# Minibinder substitutions against a CENP-V/GFA domain-containing protein

The target was a CENP-V/GFA domain-containing protein from Pseudochelatococcus.

Target sequence: MTHAAIKAQCLCGAVELSAVPENDEAGVCHCSMCQRWAGGISILRTCSELVVVKGDALGIYESSEWGERGFCRNCGSSLFWRAKEGGHSSVSASAFENYDGLRLTSEIFYDRKPAFYALANDTKKMTEAETIAFFTGAGAGDANEGSAQHGKDHDHG

Starting minibinder: QKLSELSDEELREMIRRHLERIVRRRREKGEKVDPLNMDNFTREERNAFIDLLHYAYARMQRKQRQ

Modelled complex:
């Protein structure tokens, strides 16, 4: 379903964004970078377009050659991740003015979620290993025989 | 090179090759590494790899909307 551009902003209002969400879904990334960046549970909406409408206070952390994270230098709000080449972004669900119609449907890096909480929603969950395997194609090339996931080592050492 | 110019298969291959370079570098130092676990990655390695996964995830979600 296509959305119109909607307003998102930081806590103090100094950074204002116009974003087009891909759909009415939100997801959680439990990786340590997202947890540390968000200061807790990182709940994000994937957006096809992201335009900075008010940006004088916008800070950018270039996390790699591929991506960057936007935040407000005045109030500290963590606002978005985006591809540096453009075209793809994810925006903090709480930066939008309301949650109307929004459903929490997915959690990735699920085995990195701290044990002291759980979300009640019935979500599609992917562990760190499942997430990596899916997007590197480890499971895609072996549909004819045993999965590459057979014998995968989950040792954290 | 622009990630948007890669097919889905080419993108997965590029991400896999990036992971393989990280694993190879660690093994050359005599380190044990699990390619499906980022605990041993440097901050720079982890950030780059996570950014690539976020890109691929977002791209997949756009295609599922279609």
């Amino acid at each position: 379903m296509t959305h119109a551009a909607i307003k998102a902003q930081c806590l103090c209002g100094a950074v204002e964004l116009s974003a087009v969400p891909e759909n009415d879904e939100a997801g959680v990334c439990h990786c340590s970078m997202c947890q540390r960046w968000a200061g807790g549970i990182s709940i994000l909406r994937t957006c096809s377009e992201l335009v900075v409408v008010k940006g004088d206070a916008l800070g950018i952390y270039e996390s790699s050659e591929w991506g960057e994270r936007g935040f407000c230098r005045n109030c500290g709000s963590s606002l978005f991740w985006r591809a540096k080449e453009g075209g793809h972004s994810s925006v903090s669900a709480s930066a939008f003015e309301n949650y109307d119609g929004l459903r929490l449907t997915s959690e990735i890096f699920y085995d990195r979620k701290p044990a002291f909480y759980a979300l009640a929603n019935d979500t599609k969950k992917m562990t760190e290993a499942e997430t990596i395997a899916f997007f590197t194609g480890a499971g895609a090339g072996d549909a004819n025989e045993g999965s590459a996931q057979h014998g995968k080592d989950h040792d954290h050492g | 090179q622009k990630l948007s110019e890669l097919s889905d298969e080419e993108l997965r291959e590029m991400i896999r090759r990036h992971l393989e370079r990280i694993v190879r570098r660690r093994r050359e130092k005599g380190e044990k590494v699990d390619p499906l676990n980022m605990d041993n990655f440097t901050r720079e390695e982890r950030n780059a790899f996570i950014d690539l996964l976020h890109y691929a995830y977002a791209r997949m979600q756009r295609k599922q909307r279609q």

All structures and binding effects here were computed, and only experiments could confirm them.

## Along the binder's helices

With glutamate in place of Gln61, in the binder's second helix, the first variant was predicted to bind worse than the starting design, which served as the reference. Glutamine had rested against the target's Thr46. Glutamate hydrogen-bonded to that threonine but brought a negative charge near the target's Glu25, a possible source of repulsion. The binder's neighboring Arg62 also lost hydrogen bonds to the target backbone.

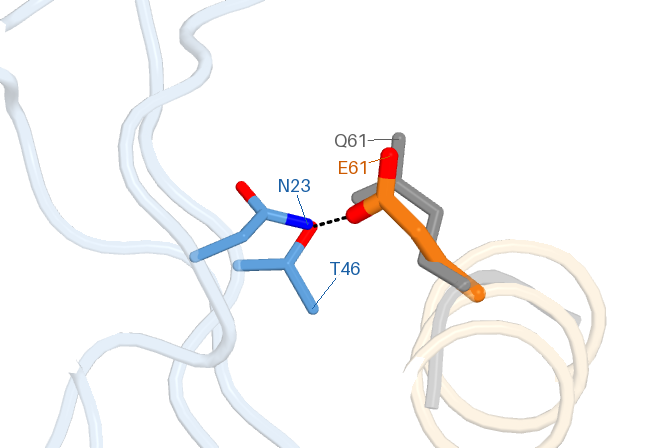
Glutamate in place of Gln61 near the target's Asn23 and Thr46, with the old side chain gray, the new one orange and target residues blue. Each close-up shows one of several predicted models, with close polar atoms joined by dashes; the text follows the consensus of the predictions, so the two can differ.

Leucine in place of Ile15, in the first helix, was predicted to boost binding. Isoleucine had only grazed the target's Phe135 and Thr136, whereas leucine settled against Phe135. Leucine branches farther from the backbone, which may have helped it reach the ring. The binder's Met14, Ile50 and Leu53 also gained contacts with the target's Trp66, Phe109 and Thr131, respectively. This variant became the reference.

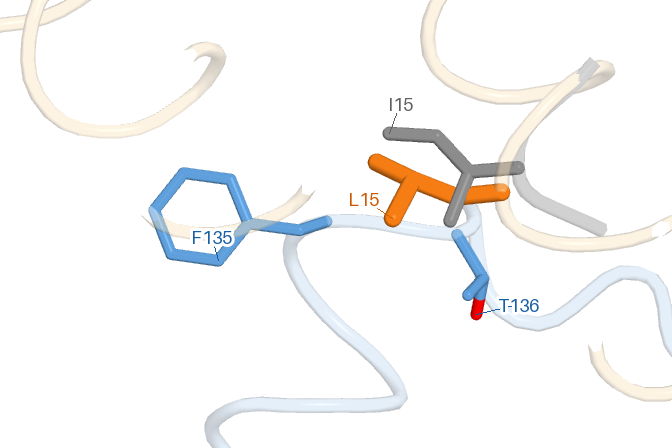
Leucine in place of Ile15, with the target's Phe135 and Thr136.

Lysine in place of Arg12, in the same helix, left predicted binding about the same. Both long, positively charged side chains lay against the target's Thr136, suggesting that this contact did not need arginine's particular tip. The reference kept arginine.

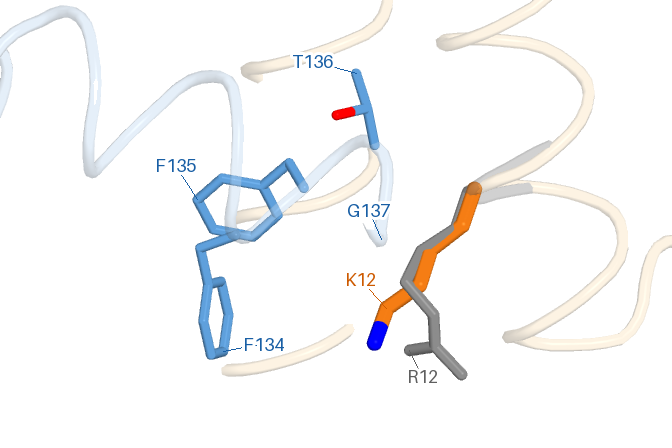
Lysine in place of Arg12, with target residues Phe134 through Gly137.

The variant with isoleucine in place of Arg59, in the second helix, was expected to be a much weaker binder. Arginine had lain against the target's His88, which isoleucine scarcely reached. The binder's Asn47, Asp51 and Gln61 also lost contacts, although Asp51 gained one with the target's Trp81. A short, branched, nonpolar side chain was probably a poor partner for this histidine.

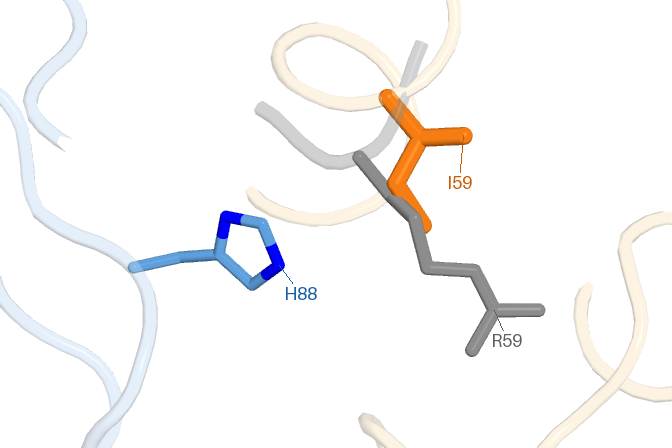
Isoleucine in place of Arg59, with the target's His88.

Glutamate in place of Gln61, now on the Leu15 reference, was again predicted to diminish binding. Here glutamine had both touched the target's Thr46 and hydrogen-bonded to its Asn23. Glutamate held no lasting contact with the target, and that loss may have accounted for the decline.

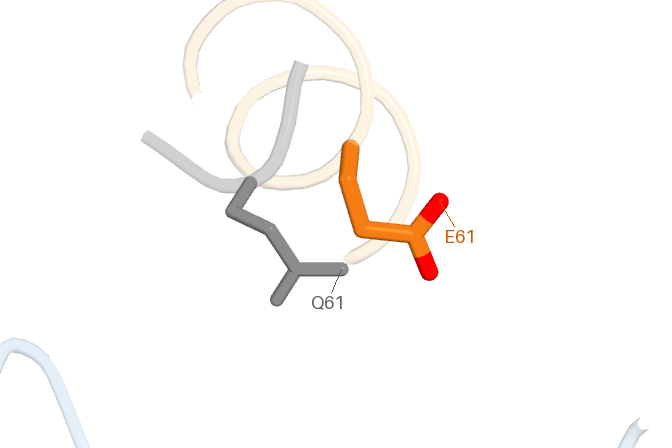
Glutamate in place of Gln61, with the old binder overlaid on the new pose and no target residue close enough to draw.

With lysine in place of Leu19, in the first helix, the binder was predicted to bind worse. Leucine had only brushed the target's Ile132 and Thr136. Lysine made fuller contact with Ile132, but the binder's Leu36 lost its own contact there, Phe49 lost the target's Thr136, and Asn37 lost its hydrogen bond to the target's Arg112. A charged side chain beside this largely nonpolar patch may have unsettled its neighbors.

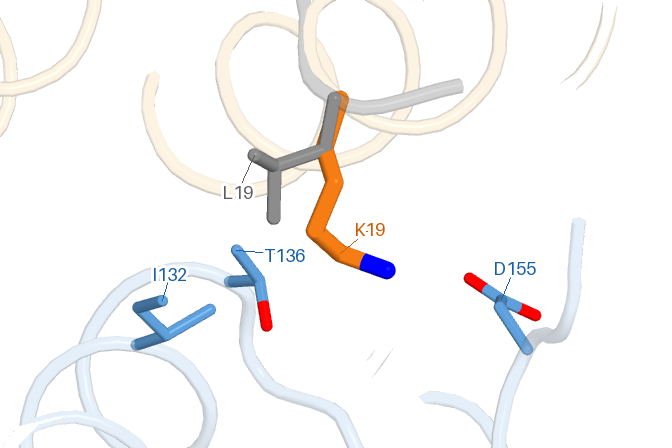
Lysine in place of Leu19, with the target's Ile132, Thr136 and Asp155.

## The polar site around the target's Ser63 and Trp81

Proline in place of Asp51, in the second helix, was predicted to diminish binding sharply. Aspartate had hydrogen-bonded to the target's Ser63, Ser64 and Trp81 and to the backbone of Ser64, while nestling against Trp66 and Gly67. The proline variant could not be placed reliably on the target, so its contacts were unknown. Proline cannot reproduce those side-chain bonds and also tends to disrupt helices.

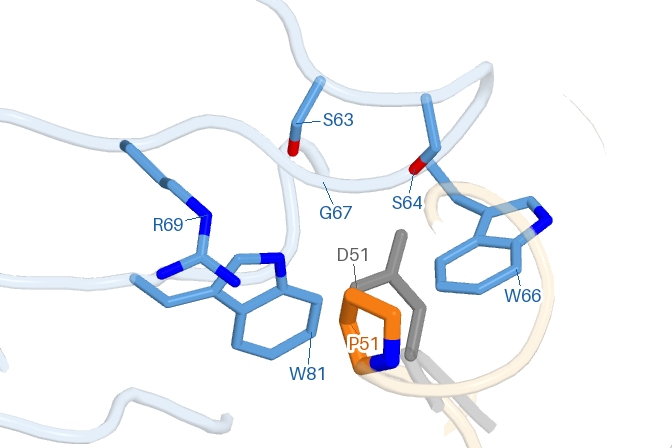
Proline in place of Asp51, with target residues including Ser63, Ser64, Trp66 and Trp81.

Lysine in place of Asp51 likewise gave a variant predicted to bind far worse, again without a trustworthy binding arrangement. Lysine sits comfortably in helices, so helix disruption was unlikely to explain both results. More probably, the target's serine hydroxyls and Trp81 ring NH needed a compact hydrogen-bond acceptor, which neither replacement supplied.

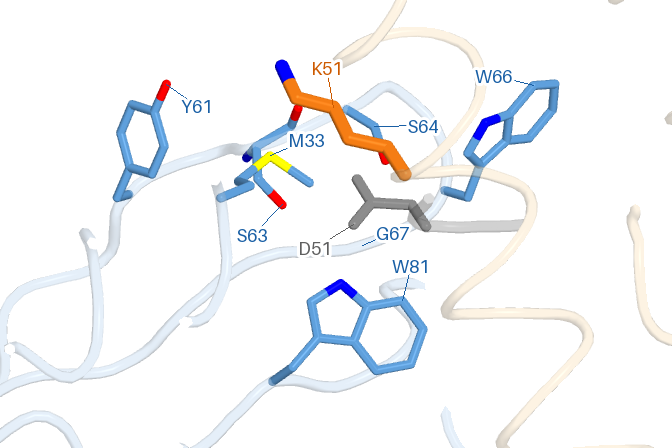
Lysine in place of Asp51, with target residues including Tyr61, Ser63, Ser64 and Trp81.

Isoleucine in place of Leu53, together with phenylalanine in place of His54, left predicted binding essentially unchanged. At position 53, contact with the target's Phe135 survived while those with Phe109 and Thr131 disappeared. Phe54 kept histidine's contact with the target's Trp81 and added Cys29, Cys34 and Leu44, but the binder's Asn47 lost part of its hold. Gains and losses in the second helix may have canceled, and neither substitution was kept.

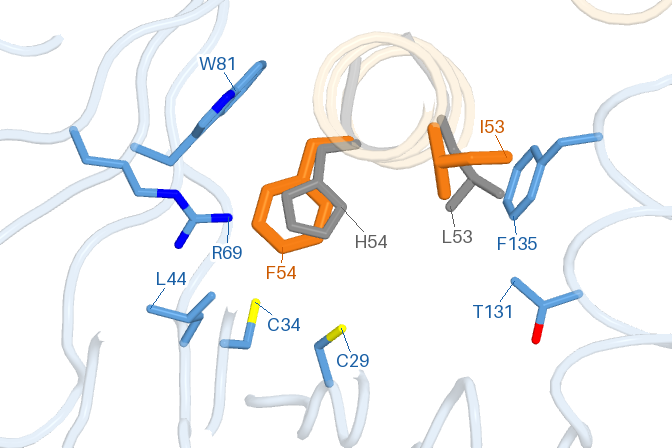
Isoleucine in place of Leu53 and phenylalanine in place of His54, with target residues including Cys29, Cys34, Leu44, Trp81 and Phe135.

A variant combining serine in place of Asn47 with threonine in place of Tyr57 was expected to be a far weaker binder. Both second-helix side chains became smaller. Ser47 kept a hydrogen bond to the backbone of the target's Ser63 but lost the bond to Tyr61 and the packing against Met33 and Ser63. Thr57 still touched the target's Phe135 but lacked tyrosine's hydrogen bond to Ser106 and contact with Ile108. Lost reach was a plausible cause, though the penalty could not be assigned to either substitution alone.

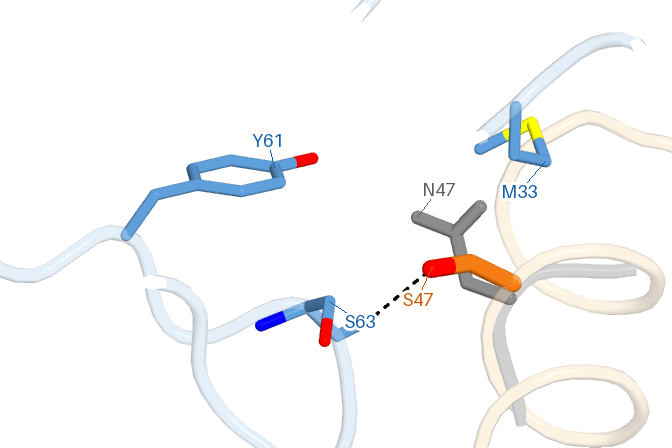
Serine in place of Asn47, with the target's Met33, Tyr61 and Ser63.

## The target loop carrying Glu85 and His88

Arginine in place of Lys2, near the binder's N-terminus, made no appreciable difference to predicted binding. Lysine had hardly touched the target's Glu85, while arginine lay against it and hydrogen-bonded to its backbone. The extra contact brought no evident benefit, and the reference kept lysine.

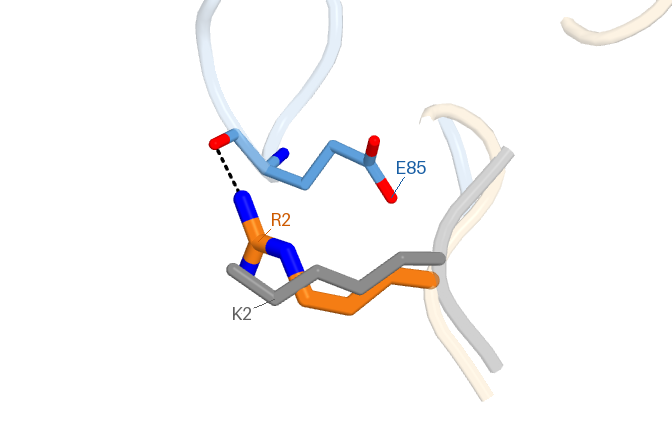
Arginine in place of Lys2, with the target's Glu85.

With glutamine in place of Arg59, the binder was predicted to bind about as well as the reference. Glutamine preserved the packing against the target's His88 and added a hydrogen bond to it, and the binder's Arg62 also engaged that histidine. Set beside the isoleucine result, this suggested that position 59 needed a flexible, polar side chain able to reach His88, with positive charge being optional. Arginine stayed.

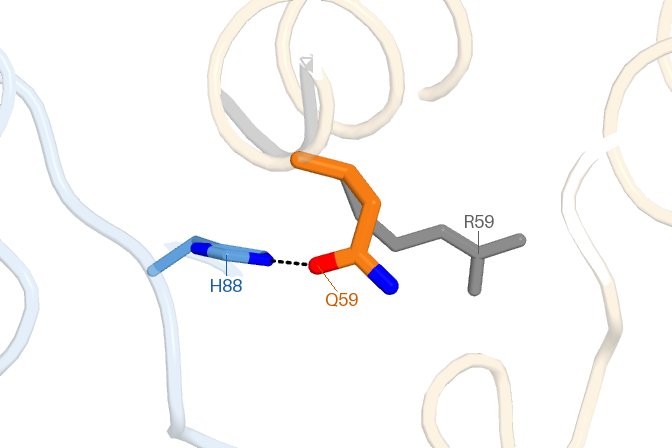
Glutamine in place of Arg59, with the target's His88.

## The surface around the target's Phe109, Arg112 and Phe135

Isoleucine in place of Leu53, this time alone, was predicted to leave binding about level and was not adopted. It kept leucine's contacts with the target's Phe109 and Phe135 but lost Thr131, so either hydrophobic isomer appeared to suit these rings. By comparison, the earlier paired variant implied that Phe54 had added little despite its wider contacts.

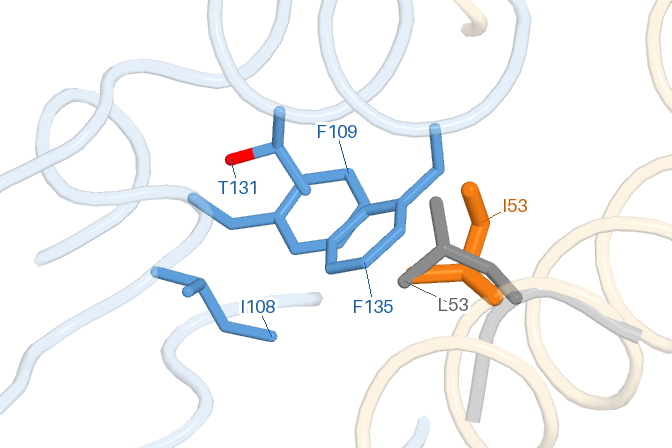
Isoleucine in place of Leu53, with the target's Ile108, Phe109, Thr131 and Phe135.

Serine in place of Asn37, in the loop between the binder's helices, combined with isoleucine in place of Leu53, was predicted to bind better. Asparagine had hydrogen-bonded to the target's Arg112, while serine, whose hydroxyl can both donate and accept, bonded to Arg112 and Glu128. Ile53 kept only Phe135 of leucine's target partners. In the loop, the binder's Leu36 gained the target's Ala133, although Met38 lost Ile132 and Asp39 came near the like-charged Glu128.

Since Ile53 alone had been neutral, the gain probably came from Ser37 or from the pairing; serine was never tried by itself. Both substitutions entered the new reference.

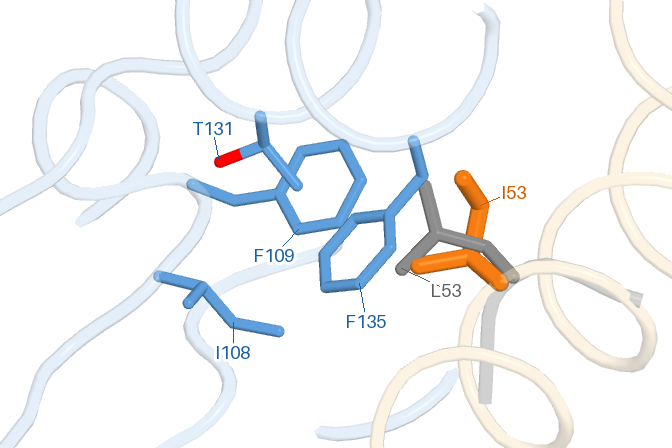
Isoleucine in place of Leu53 in the paired variant, with the target's Ile108, Phe109, Thr131 and Phe135.

## The edges of the interface

On this reference, glutamate in place of Gln61 left predicted binding roughly unchanged. It gave up glutamine's hydrogen bond to the target's Asn23 but stayed against Thr46 and hydrogen-bonded to it, again near Glu25. That like charge was therefore not always costly, and the contacts did not fully explain the differences between backgrounds. Glutamate had helped in none of them, and glutamine stayed.

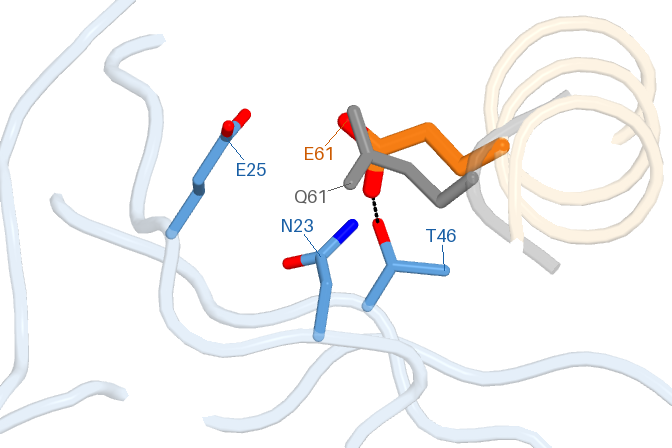
Glutamate in place of Gln61, with the target's Asn23, Glu25 and Thr46.

Methionine in place of Gln1, paired with lysine in place of Arg12, was expected to give a binder of similar strength. Either residue at position 1 merely skimmed the target's Trp66 and Glu85, and lysine matched arginine's contacts with Thr136 and Gly137. The interface had scarcely changed, and neither substitution was carried forward.

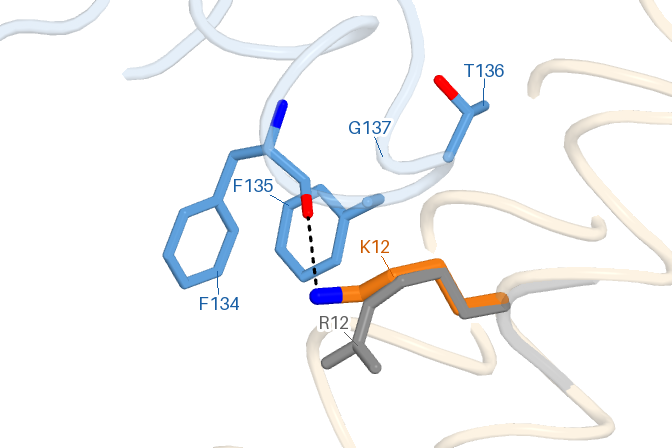
Lysine in place of Arg12, with target residues Phe134 through Gly137.

Arginine in place of Leu3, together with histidine in place of Arg16, was predicted to diminish binding greatly. Near the N-terminus, leucine had lain against the target's Trp66 and Glu85 and bonded to Glu85 through its own backbone. Arg3 made no stable contact, and the binder's Ser4 lost its hydrogen bonds to Glu85 as well, though Tyr55 gained one. In the first helix, His16 touched the target's Ala138 where arginine had touched Thr136. Release of the N-terminal segment was a plausible cause, but neither substitution was tested separately.

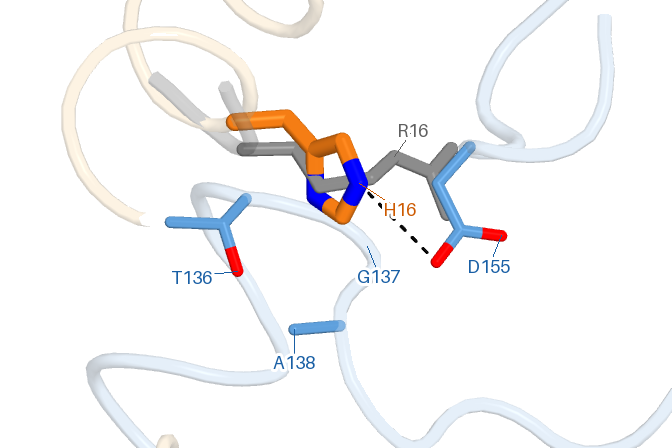
Histidine in place of Arg16, with the target's Thr136, Gly137, Ala138 and Asp155.

## What the target wants from a binder

The best design overall carried leucine in place of Ile15, serine in place of Asn37 and isoleucine in place of Leu53. It was expected to be a stronger binder than the starting design, and its interface was modelled with confidence.

Final sequence: QKLSELSDEELREMLRRHLERIVRRRREKGEKVDPLSMDNFTREERNAFIDLIHYAYARMQRKQRQ

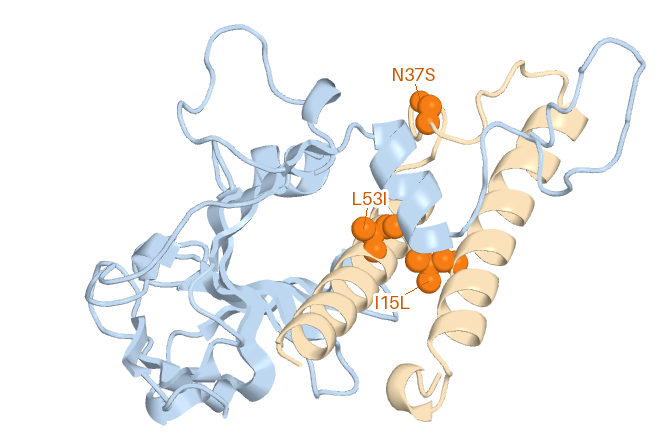
The whole final complex, with the target pale blue, the binder pale orange and side chains that differ from the start as orange spheres.

The predictions favored a small, negatively charged acceptor, aspartate, at binder position 51, facing the target's Ser63, Ser64 and Trp81. Around the target's Phe135 they favored hydrophobic side chains: leucine at binder position 15 and either leucine or isoleucine at 53. Serine at 37, alongside Ile53, suited the target's Arg112 and Glu128. The target's His88 was served by arginine or glutamine at 59, and neutral glutamine was the safer choice at 61.

The models also supported keeping the binder's Asn47 and Tyr57 for their polar reach, and Leu3 and Arg16 for their contacts with the target's Trp66 and Thr136, respectively, although that evidence came only from paired substitutions. Binder positions 1, 2, 12 and 54 tolerated the alternatives tried, and added contacts at 2 and 54 brought no predicted gain.

The predictions argued against proline or lysine at binder position 51, isoleucine at 59, lysine at 19 and glutamate at 61, and against shortening the side chains at 47 and 57 together or pairing Arg3 with His16.